The target is a bacterial cytoplasmic protein.

Target sequence: MSTQKYALFAFNGDPMCFIHVLLNGIEFKEKGHEVQIIMEGSATKLVRDLNGEGSTPSHTMYRKAREMGLIAGACKACSNQMGVLEDVKEQEIPFRDEMHGHPSIPQFREEGWEVITF

Starting minibinder sequence: NDREFWAEFKRQIINYAEELLEEYQQALKEIDKGSKRAVRELLAKARFLFGNVIFFRELFKEKGVLTKEDERRFKKLRKEAKELVKEVEKLN

A model of the two together, with the target as the first chain:
């Protein structure tokens, strides 16, 4: 019944798989929870690929999620490997690098987040 | 507003699903039937499309944005995606 905190980690770079992460994030928020979506793995490339004026369902949903403030972090090491460091910076998405360049899932848990990986 | 967003997203999903179905149907016509990798990749794509067609129709019904035309398009998408999966399964 109380508000919970959910950190949704998106690893899969398939845009349609990512839409499901976004749909879950929106539903958690509609139910009154705090939500952060963390871009990881090959999904970090979507920060570049879904930015801008595309008319695909993935572009539309990404714009919505950005407007709602749901995209709250990106793996720095993965963003580097995928060549999108500047895209992440330009969109002012914070890097996560607490575990040797990668997000620290234990740190999210320590801060009270339920962690769900996709 | 939320209804306007969901209606536009729905329109985009239906269009995209129809485009993918056509693409995968064409891929089946051109497939190297001796390539196990190509067959398995198309099968995975077809199954994912089929599952998403079922899911998105229910989502948009819940959001209250389905028109009678949308229901007809989803019904056709579901039927044809199922047929595609069956046809690709014959090659696997």
């Amino acid at each position: 019944m109380s508000t919970q905190k959910y950190a949704l980690f998106a690893f899969n770079g398939d845009p349609m798989c990512f839409i499901h992460v976004l749909l879950n994030g929106i539903e958690f928020k509609e139910k009154g929870h705090e939500v952060q979506i963390i871009m990881e793995g090959s999904a970090t490339k979507l920060v570049r690929d879904l930015n801008g004026e595309g008319s695909t369902p993935s572009h539309t949903m990404y714009r919505k999620a950005r407007e709602m403030g749901l995209i709250a972090g990106a793996c720095k090491a993965c963003s580097n490997q995928m060549g999108v460091l500047e895209d992440v910076k330009e969109q002012e998405i914070p890097f996560r690098d607490e575990m040797h360049g990668h997000p620290s899932i234990p740190q999210f848990r320590e801060e009270g987040w339920e962690v769900i990986t996709f | 507003n939320d209804r306007e967003f969901w209606a536009e997203f729905k329109r985009q999903i239906i269009n995209y699903a129809e485009e993918l179905l056509e693409e995968y149907q064409q891929a089946l016509k051109e497939i190297d039937k001796g390539s196990k990798r190509a067959v398995r990749e198309l099968l995975a794509k077809a199954r994912f499309l089929f599952g998403n067609v079922i899911f998105f129709r229910e989502l948009f019904k819940e959001k209250g944005v389905l028109t009678k035309e949308d229901e007809r398009r989803f019904k056709k998408l579901r039927k044809e995606a199922k047929e595609l999966v069956k046809e690709v399964e014959k090659l696997n």

All structures and changes in binding described here are computed predictions, and none has been checked by measurement.

The Q12Y/F48Y variant is predicted to be a far weaker binder than the starting design, which remains the parent. In the parent, binder Gln12 hydrogen-bonds to target Thr60 and the Ser55 backbone and touches Pro57, while binder Phe48 rests against target Met16 and Cys17. The variant cannot be placed reliably on the target, so its contacts are unknown and neither swap can be singled out.

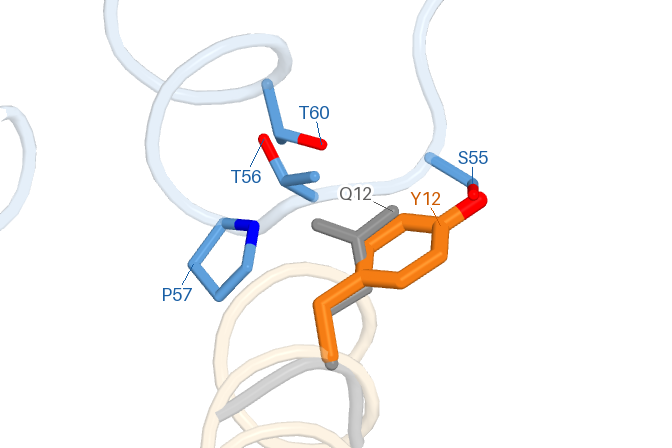
Q12Y, with the old side chain in gray, the new one in orange, and target Ser55, Thr56, Pro57 and Thr60 in blue. Throughout, dashed lines are the polar contacts of just the one model drawn; the text follows the consensus of the predictions, so the two can differ.

Per the model, N52W/F55S probably impairs recognition of the target. Binder Trp52 reaches target Met16 but lacks the hydrogen bond that Asn52 makes to target His20. Binder Ser55 gives up the hold of Phe55 on target His20 and Leu23. Elsewhere, binder Phe48 leaves target Met16 and Cys17, and binder Phe9 leaves target Ile19, suggesting a wider disturbance of the fit.

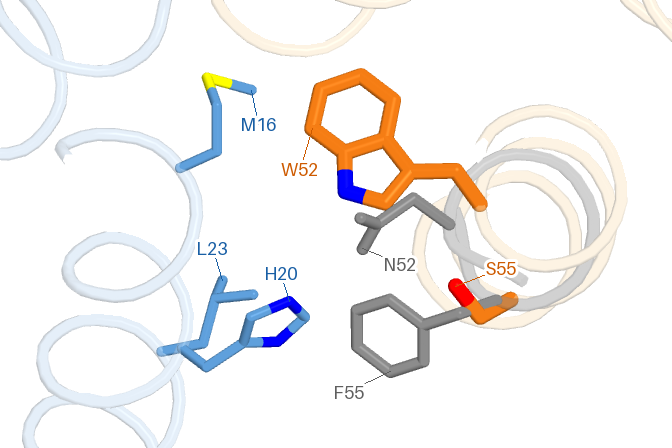
N52W and F55S with target Met16, His20 and Leu23.

Variant F48K/N52I/F55H is computationally annotated as affinity-lowering. Binder Lys48 trades nonpolar contact with target Met16 and Cys17 for a salt bridge to Asp14. Binder Ile52 meets target Met16 but cannot hydrogen-bond to His20, and binder His55 keeps target His20 while losing Leu23. The new charge pair apparently does not repay the combined losses.

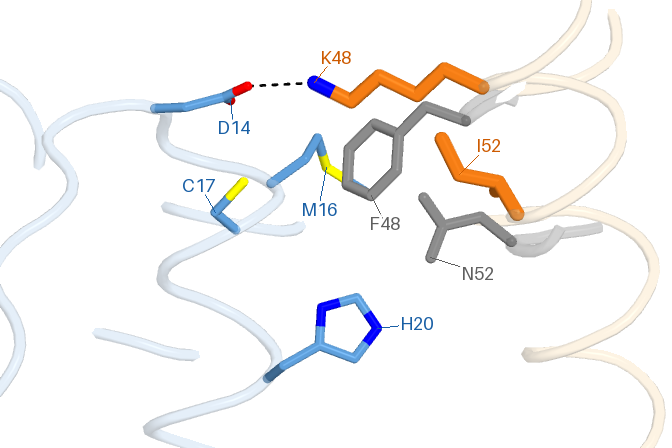
F48K and N52I with target Asp14, Met16, Cys17 and His20.

The I13E/Y16S variant is dropped, as it is predicted to bind the target far worse. Both new side chains still touch target Pro57, but binder positions 16 and 56 lose target Met16. Binder Gln12 gains contact with target Ser55 and Thr56. Removing an aromatic ring and putting a carboxylate beside a proline probably both suit this nonpolar patch poorly.

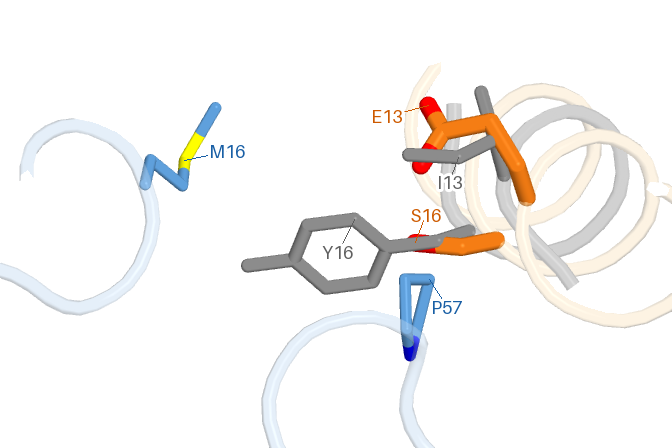
Y16S and I13E with target Met16 and Pro57.

For binding to the target, D2E/I13M is predicted to be beneficial, and this variant becomes the parent. Whereas binder Ile13 touches only target Pro57, the longer, flexible Met13 also reaches target Met16 and Ile19, plausibly filling the hydrophobic surface better. Binder Glu2 turns a glancing contact with target Lys64 into a salt bridge, though it lies near the like-charged target Glu30. Binder Gln12 gains contact with target Ser55 and Thr56, and binder Asn52 with target Met16, while binder Lys63 loses its salt bridge to target Glu30.

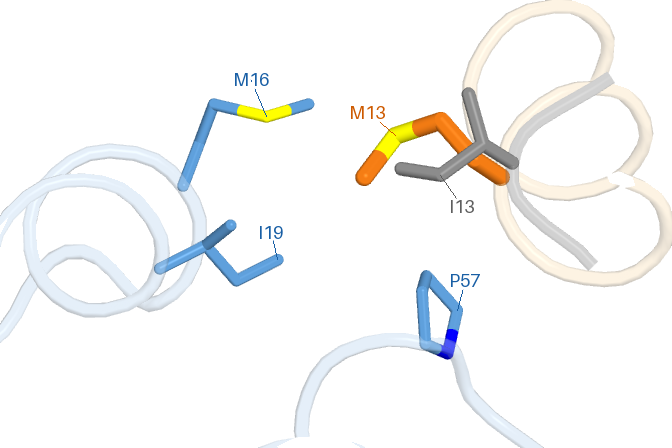
I13M with target Met16, Ile19 and Pro57.

If A17M, L59F and E83K are introduced, the computed verdict for binding is improvement, and all three pass into the new parent. Binder Phe59 lies against target Leu23, as the leucine does, and binder Met17 just grazes target Met16. Position 83, in the binder's third helix, has no stable contact before or after. Binder Phe56 shifts from target Ile19 to His20. These modest changes do not reveal which swap is responsible.

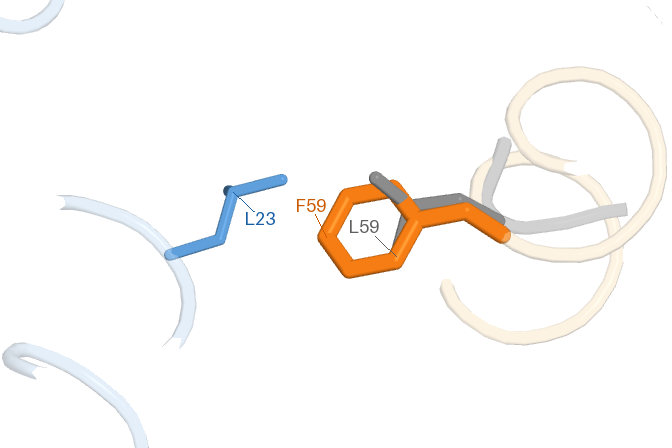
L59F with target Leu23.

The E2D/F9Y variant is expected to be a weaker binder than the parent. Binder Asp2 stays near the like charge of target Glu30. Binder Tyr9 retains target Pro57 and Met61, adds Thr60 and hydrogen-bonds to the Pro57 backbone. However, binder Gln12 loses its hydrogen bond to the target Ser55 backbone and its contact with Ser55 and Thr56. The added hydroxyl may therefore gain its bond at a neighbor's expense.

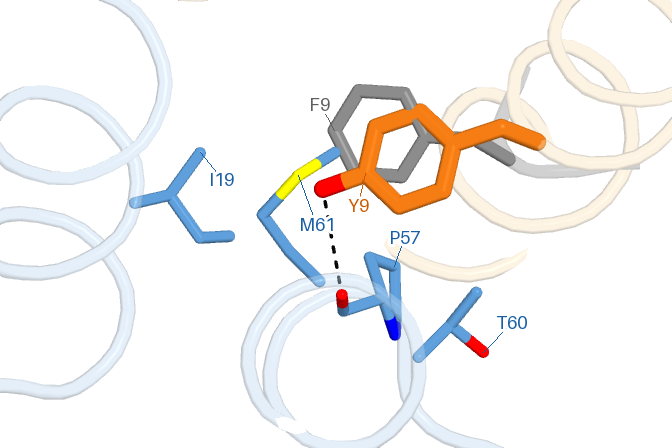
F9Y with target Ile19, Pro57, Thr60 and Met61.

Per the model, F5M/M17R/L20F probably impairs recognition of the target severely. In the parent, binder Phe5 covers target Thr60, Met61 and Lys64, while binder Met17 and Leu20 only brush target Met16. No trustworthy complex emerges for the variant. Loss of the ring at position 5, or new charge and bulk near target Met16, could be the cause.

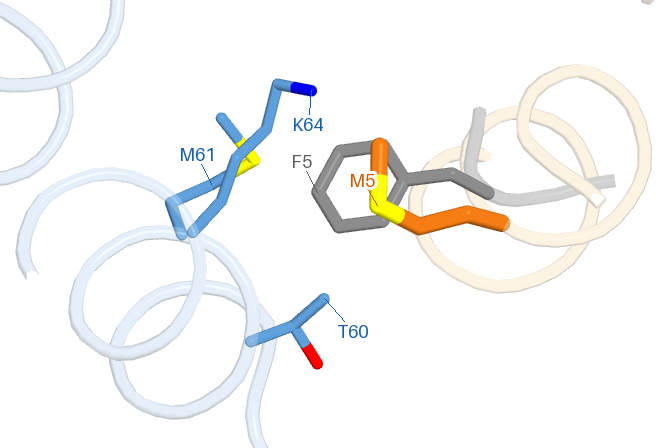
F5M with target Thr60, Met61 and Lys64.

Variant F5D/Q12M is annotated by prediction as strongly affinity-lowering. The short, charged Asp5 of the binder keeps none of the contacts of Phe5 with target Thr60, Met61 and Lys64. Binder Met12 still lies along target Ser55, Thr56, Pro57 and Thr60, but without the glutamine's hydrogen bonds. Either loss could matter, and renewed contact between binder Phe56 and target Ile19 does not compensate.

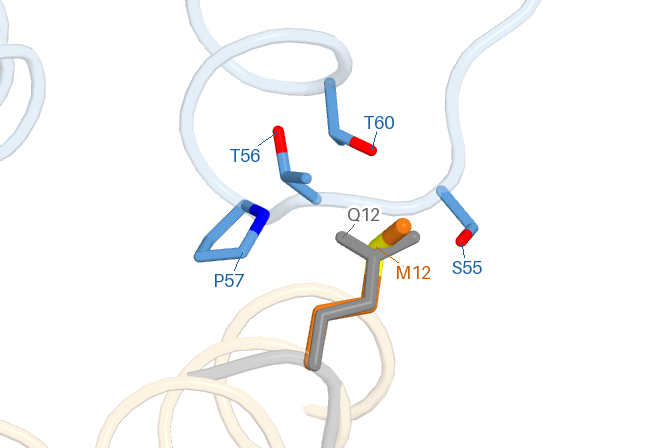
Q12M with target Ser55, Thr56, Pro57 and Thr60.

The G51E/E62K variant is a keeper, modelled to bind the target better, and it becomes the parent. Both positions lie in the binder's second helix, and neither engages the target consistently before or after the swaps. The contacts do not explain this gain.

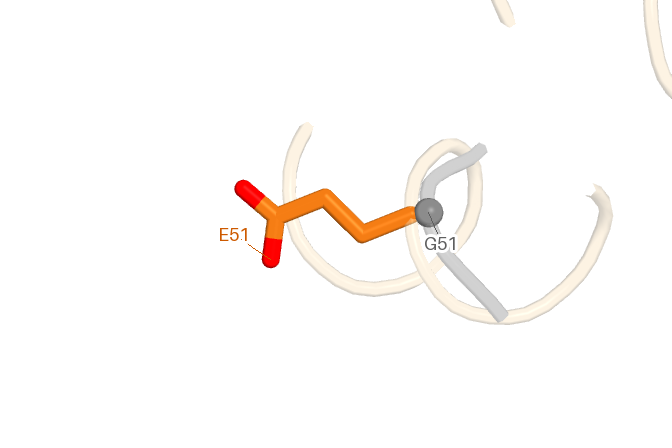
G51E, with no target residue close enough to be drawn.

For binding to the target, M13Y/F55T is predicted to be highly detrimental. Binder Tyr13 keeps target Ile19 and Pro57 but loses Met16, against which binder Met17 and Leu20 now settle. Binder Thr55 holds neither target His20 nor Leu23. This echoes the earlier steps that remove Phe55, although a rigid ring at position 13 may add its own cost.

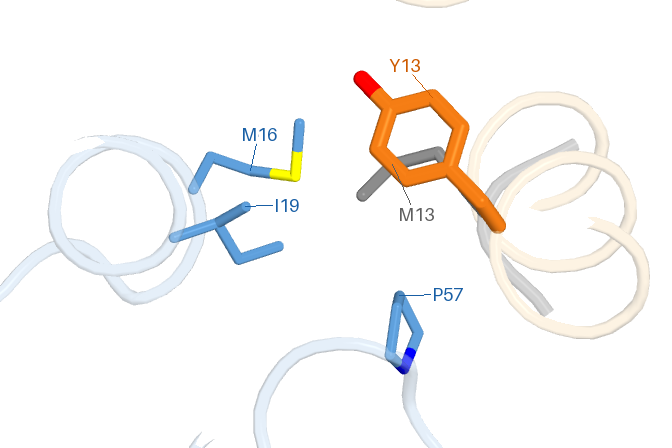
M13Y with target Met16, Ile19 and Pro57.

If E4D and F59L are introduced, the computed verdict is essentially no change, and the parent is retained. Binder position 4 has no lasting target contact with either acid. Binder Leu59 still meets target Leu23, and binder Phe56 moves from target His20 to Met16. Leucine thus seems to serve about as well as phenylalanine at position 59, which cautions against crediting the earlier three-swap gain to L59F alone.

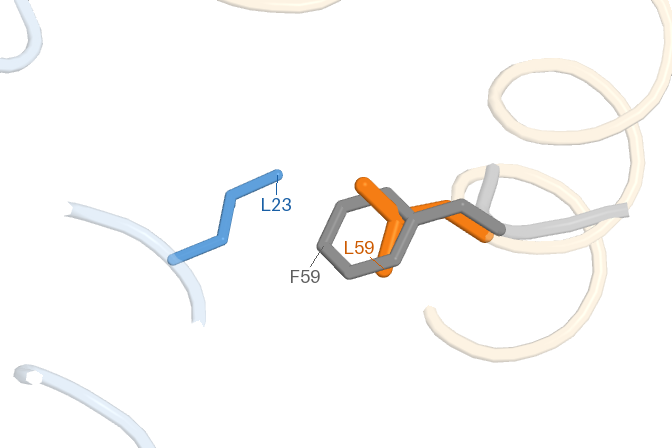
F59L with target Leu23.

The F9Q/F55H variant is predicted to be a much weaker binder than the parent. In the parent, binder Phe9 sits against target Pro57 and Met61, and binder Phe55 against target His20 and Leu23. The variant's position on the target is uncertain, but making both side chains polar plausibly erodes the hydrophobic face of both contacting helices at once.

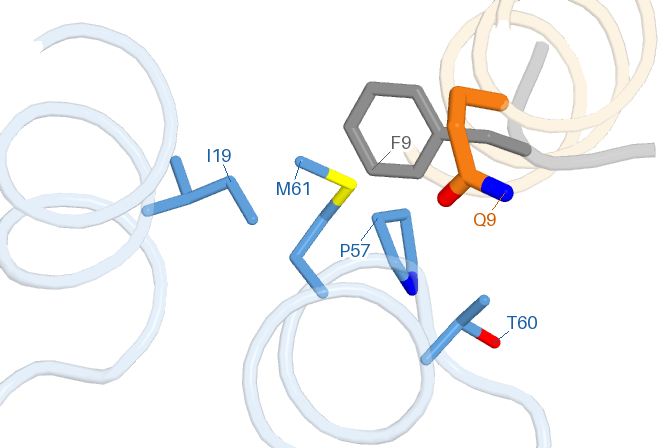
F9Q with target Ile19, Pro57, Thr60 and Met61.

Per the model, M13V/F55Q probably impairs recognition of the target greatly. The short, branched Val13 of the binder touches only target Pro57, losing Met16 and Ile19. Binder Gln55 merely skims target His20 and misses Leu23, and binder Phe56 also loses target His20. Both swaps appear to leave nonpolar target surface less well covered.

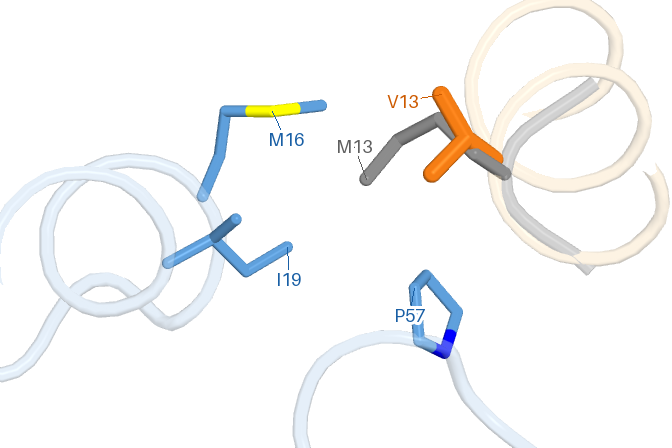
M13V with target Met16, Ile19 and Pro57.

Variant N52Y/F55S is computationally annotated as sharply affinity-lowering. Binder Tyr52 preserves a hydrogen bond to target His20 and leans on it, but leaves Met16, while binder Ser55 makes no stable contact. Binder Gln12, Met13 and Tyr16 lose target Thr56, Ile19 and Pro57, respectively. Neither the preserved bond nor a restored salt bridge from binder Lys63 to target Glu30 seems able to offset the lost packing.

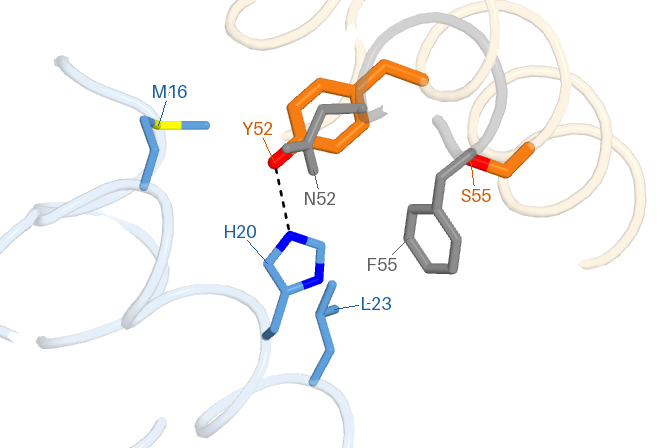
N52Y and F55S with target Met16, His20 and Leu23.

The E2N/V65I variant brings no clear gain or loss in predicted binding and is not carried forward. Binder Asn2 removes the like charge near target Glu30 without forming a stable contact, and position 65, in a binder loop, has none with either side chain. That repulsion probably costs little.

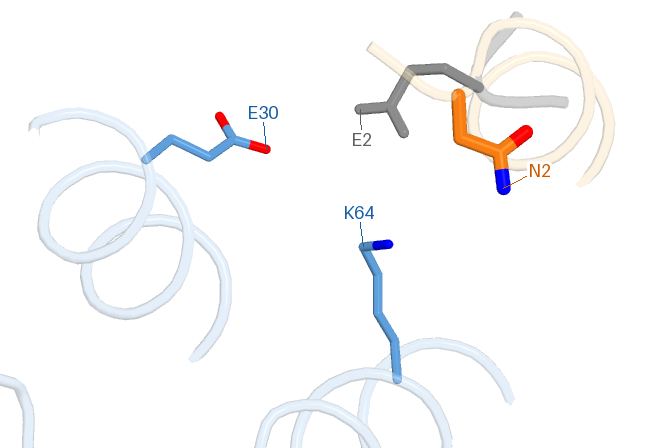
E2N with target Glu30 and Lys64.

The best design overall is the parent produced by the G51E/E62K step. It carries D2E, I13M, A17M, G51E, L59F, E62K and E83K, has a confidently modelled interface, and is predicted to bind far better than the starting design.

Final sequence: NEREFWAEFKRQMINYMEELLEEYQQALKEIDKGSKRAVRELLAKARFLFENVIFFREFFKKKGVLTKEDERRFKKLRKEAKKLVKEVEKLN

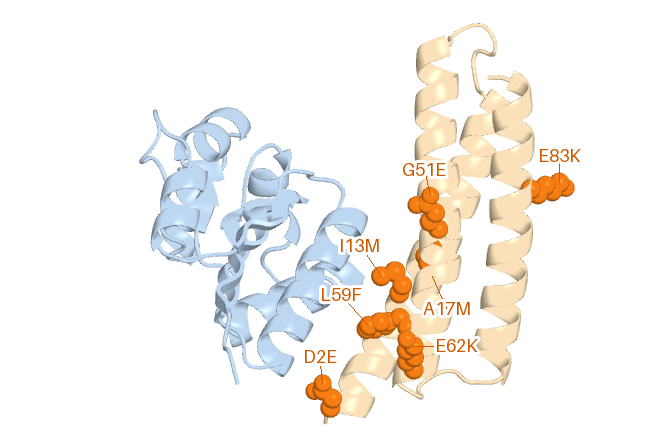
The whole final complex, with the target in pale blue, the binder in pale orange, and side chains that differ from the start as orange spheres.

The predictions favor a largely hydrophobic face built from the binder's first two helices. On the first, binder Phe5, Trp6 and Phe9 gather around target Met61, and binder Tyr16 spans target Met16 and Pro57. Binder position 13 appears to suit a long, flexible, nonpolar side chain, since methionine alone among those tried reaches target Met16, Ile19 and Pro57 together. On the second helix, binder Phe48 covers target Met16 and Cys17, binder Phe55 and Phe56 cover target His20 and Leu23, and either leucine or phenylalanine serves at position 59. Two amides supply the hydrogen bonds: binder Gln12 to target Thr60 and the Ser55 backbone, and binder Asn52 to target His20.

Because every step combines swaps, the preferences at single positions are inferred. The most consistent is to keep Phe55, as every variant with a smaller or more polar residue there is predicted to bind worse. The predictions also argue against giving up the rings at binder positions 5, 9 and 16, placing charges at 5, 13 or 48, and replacing either amide. They favor keeping the nonpolar face intact over gaining a salt bridge or hydrogen bond at the expense of existing contacts.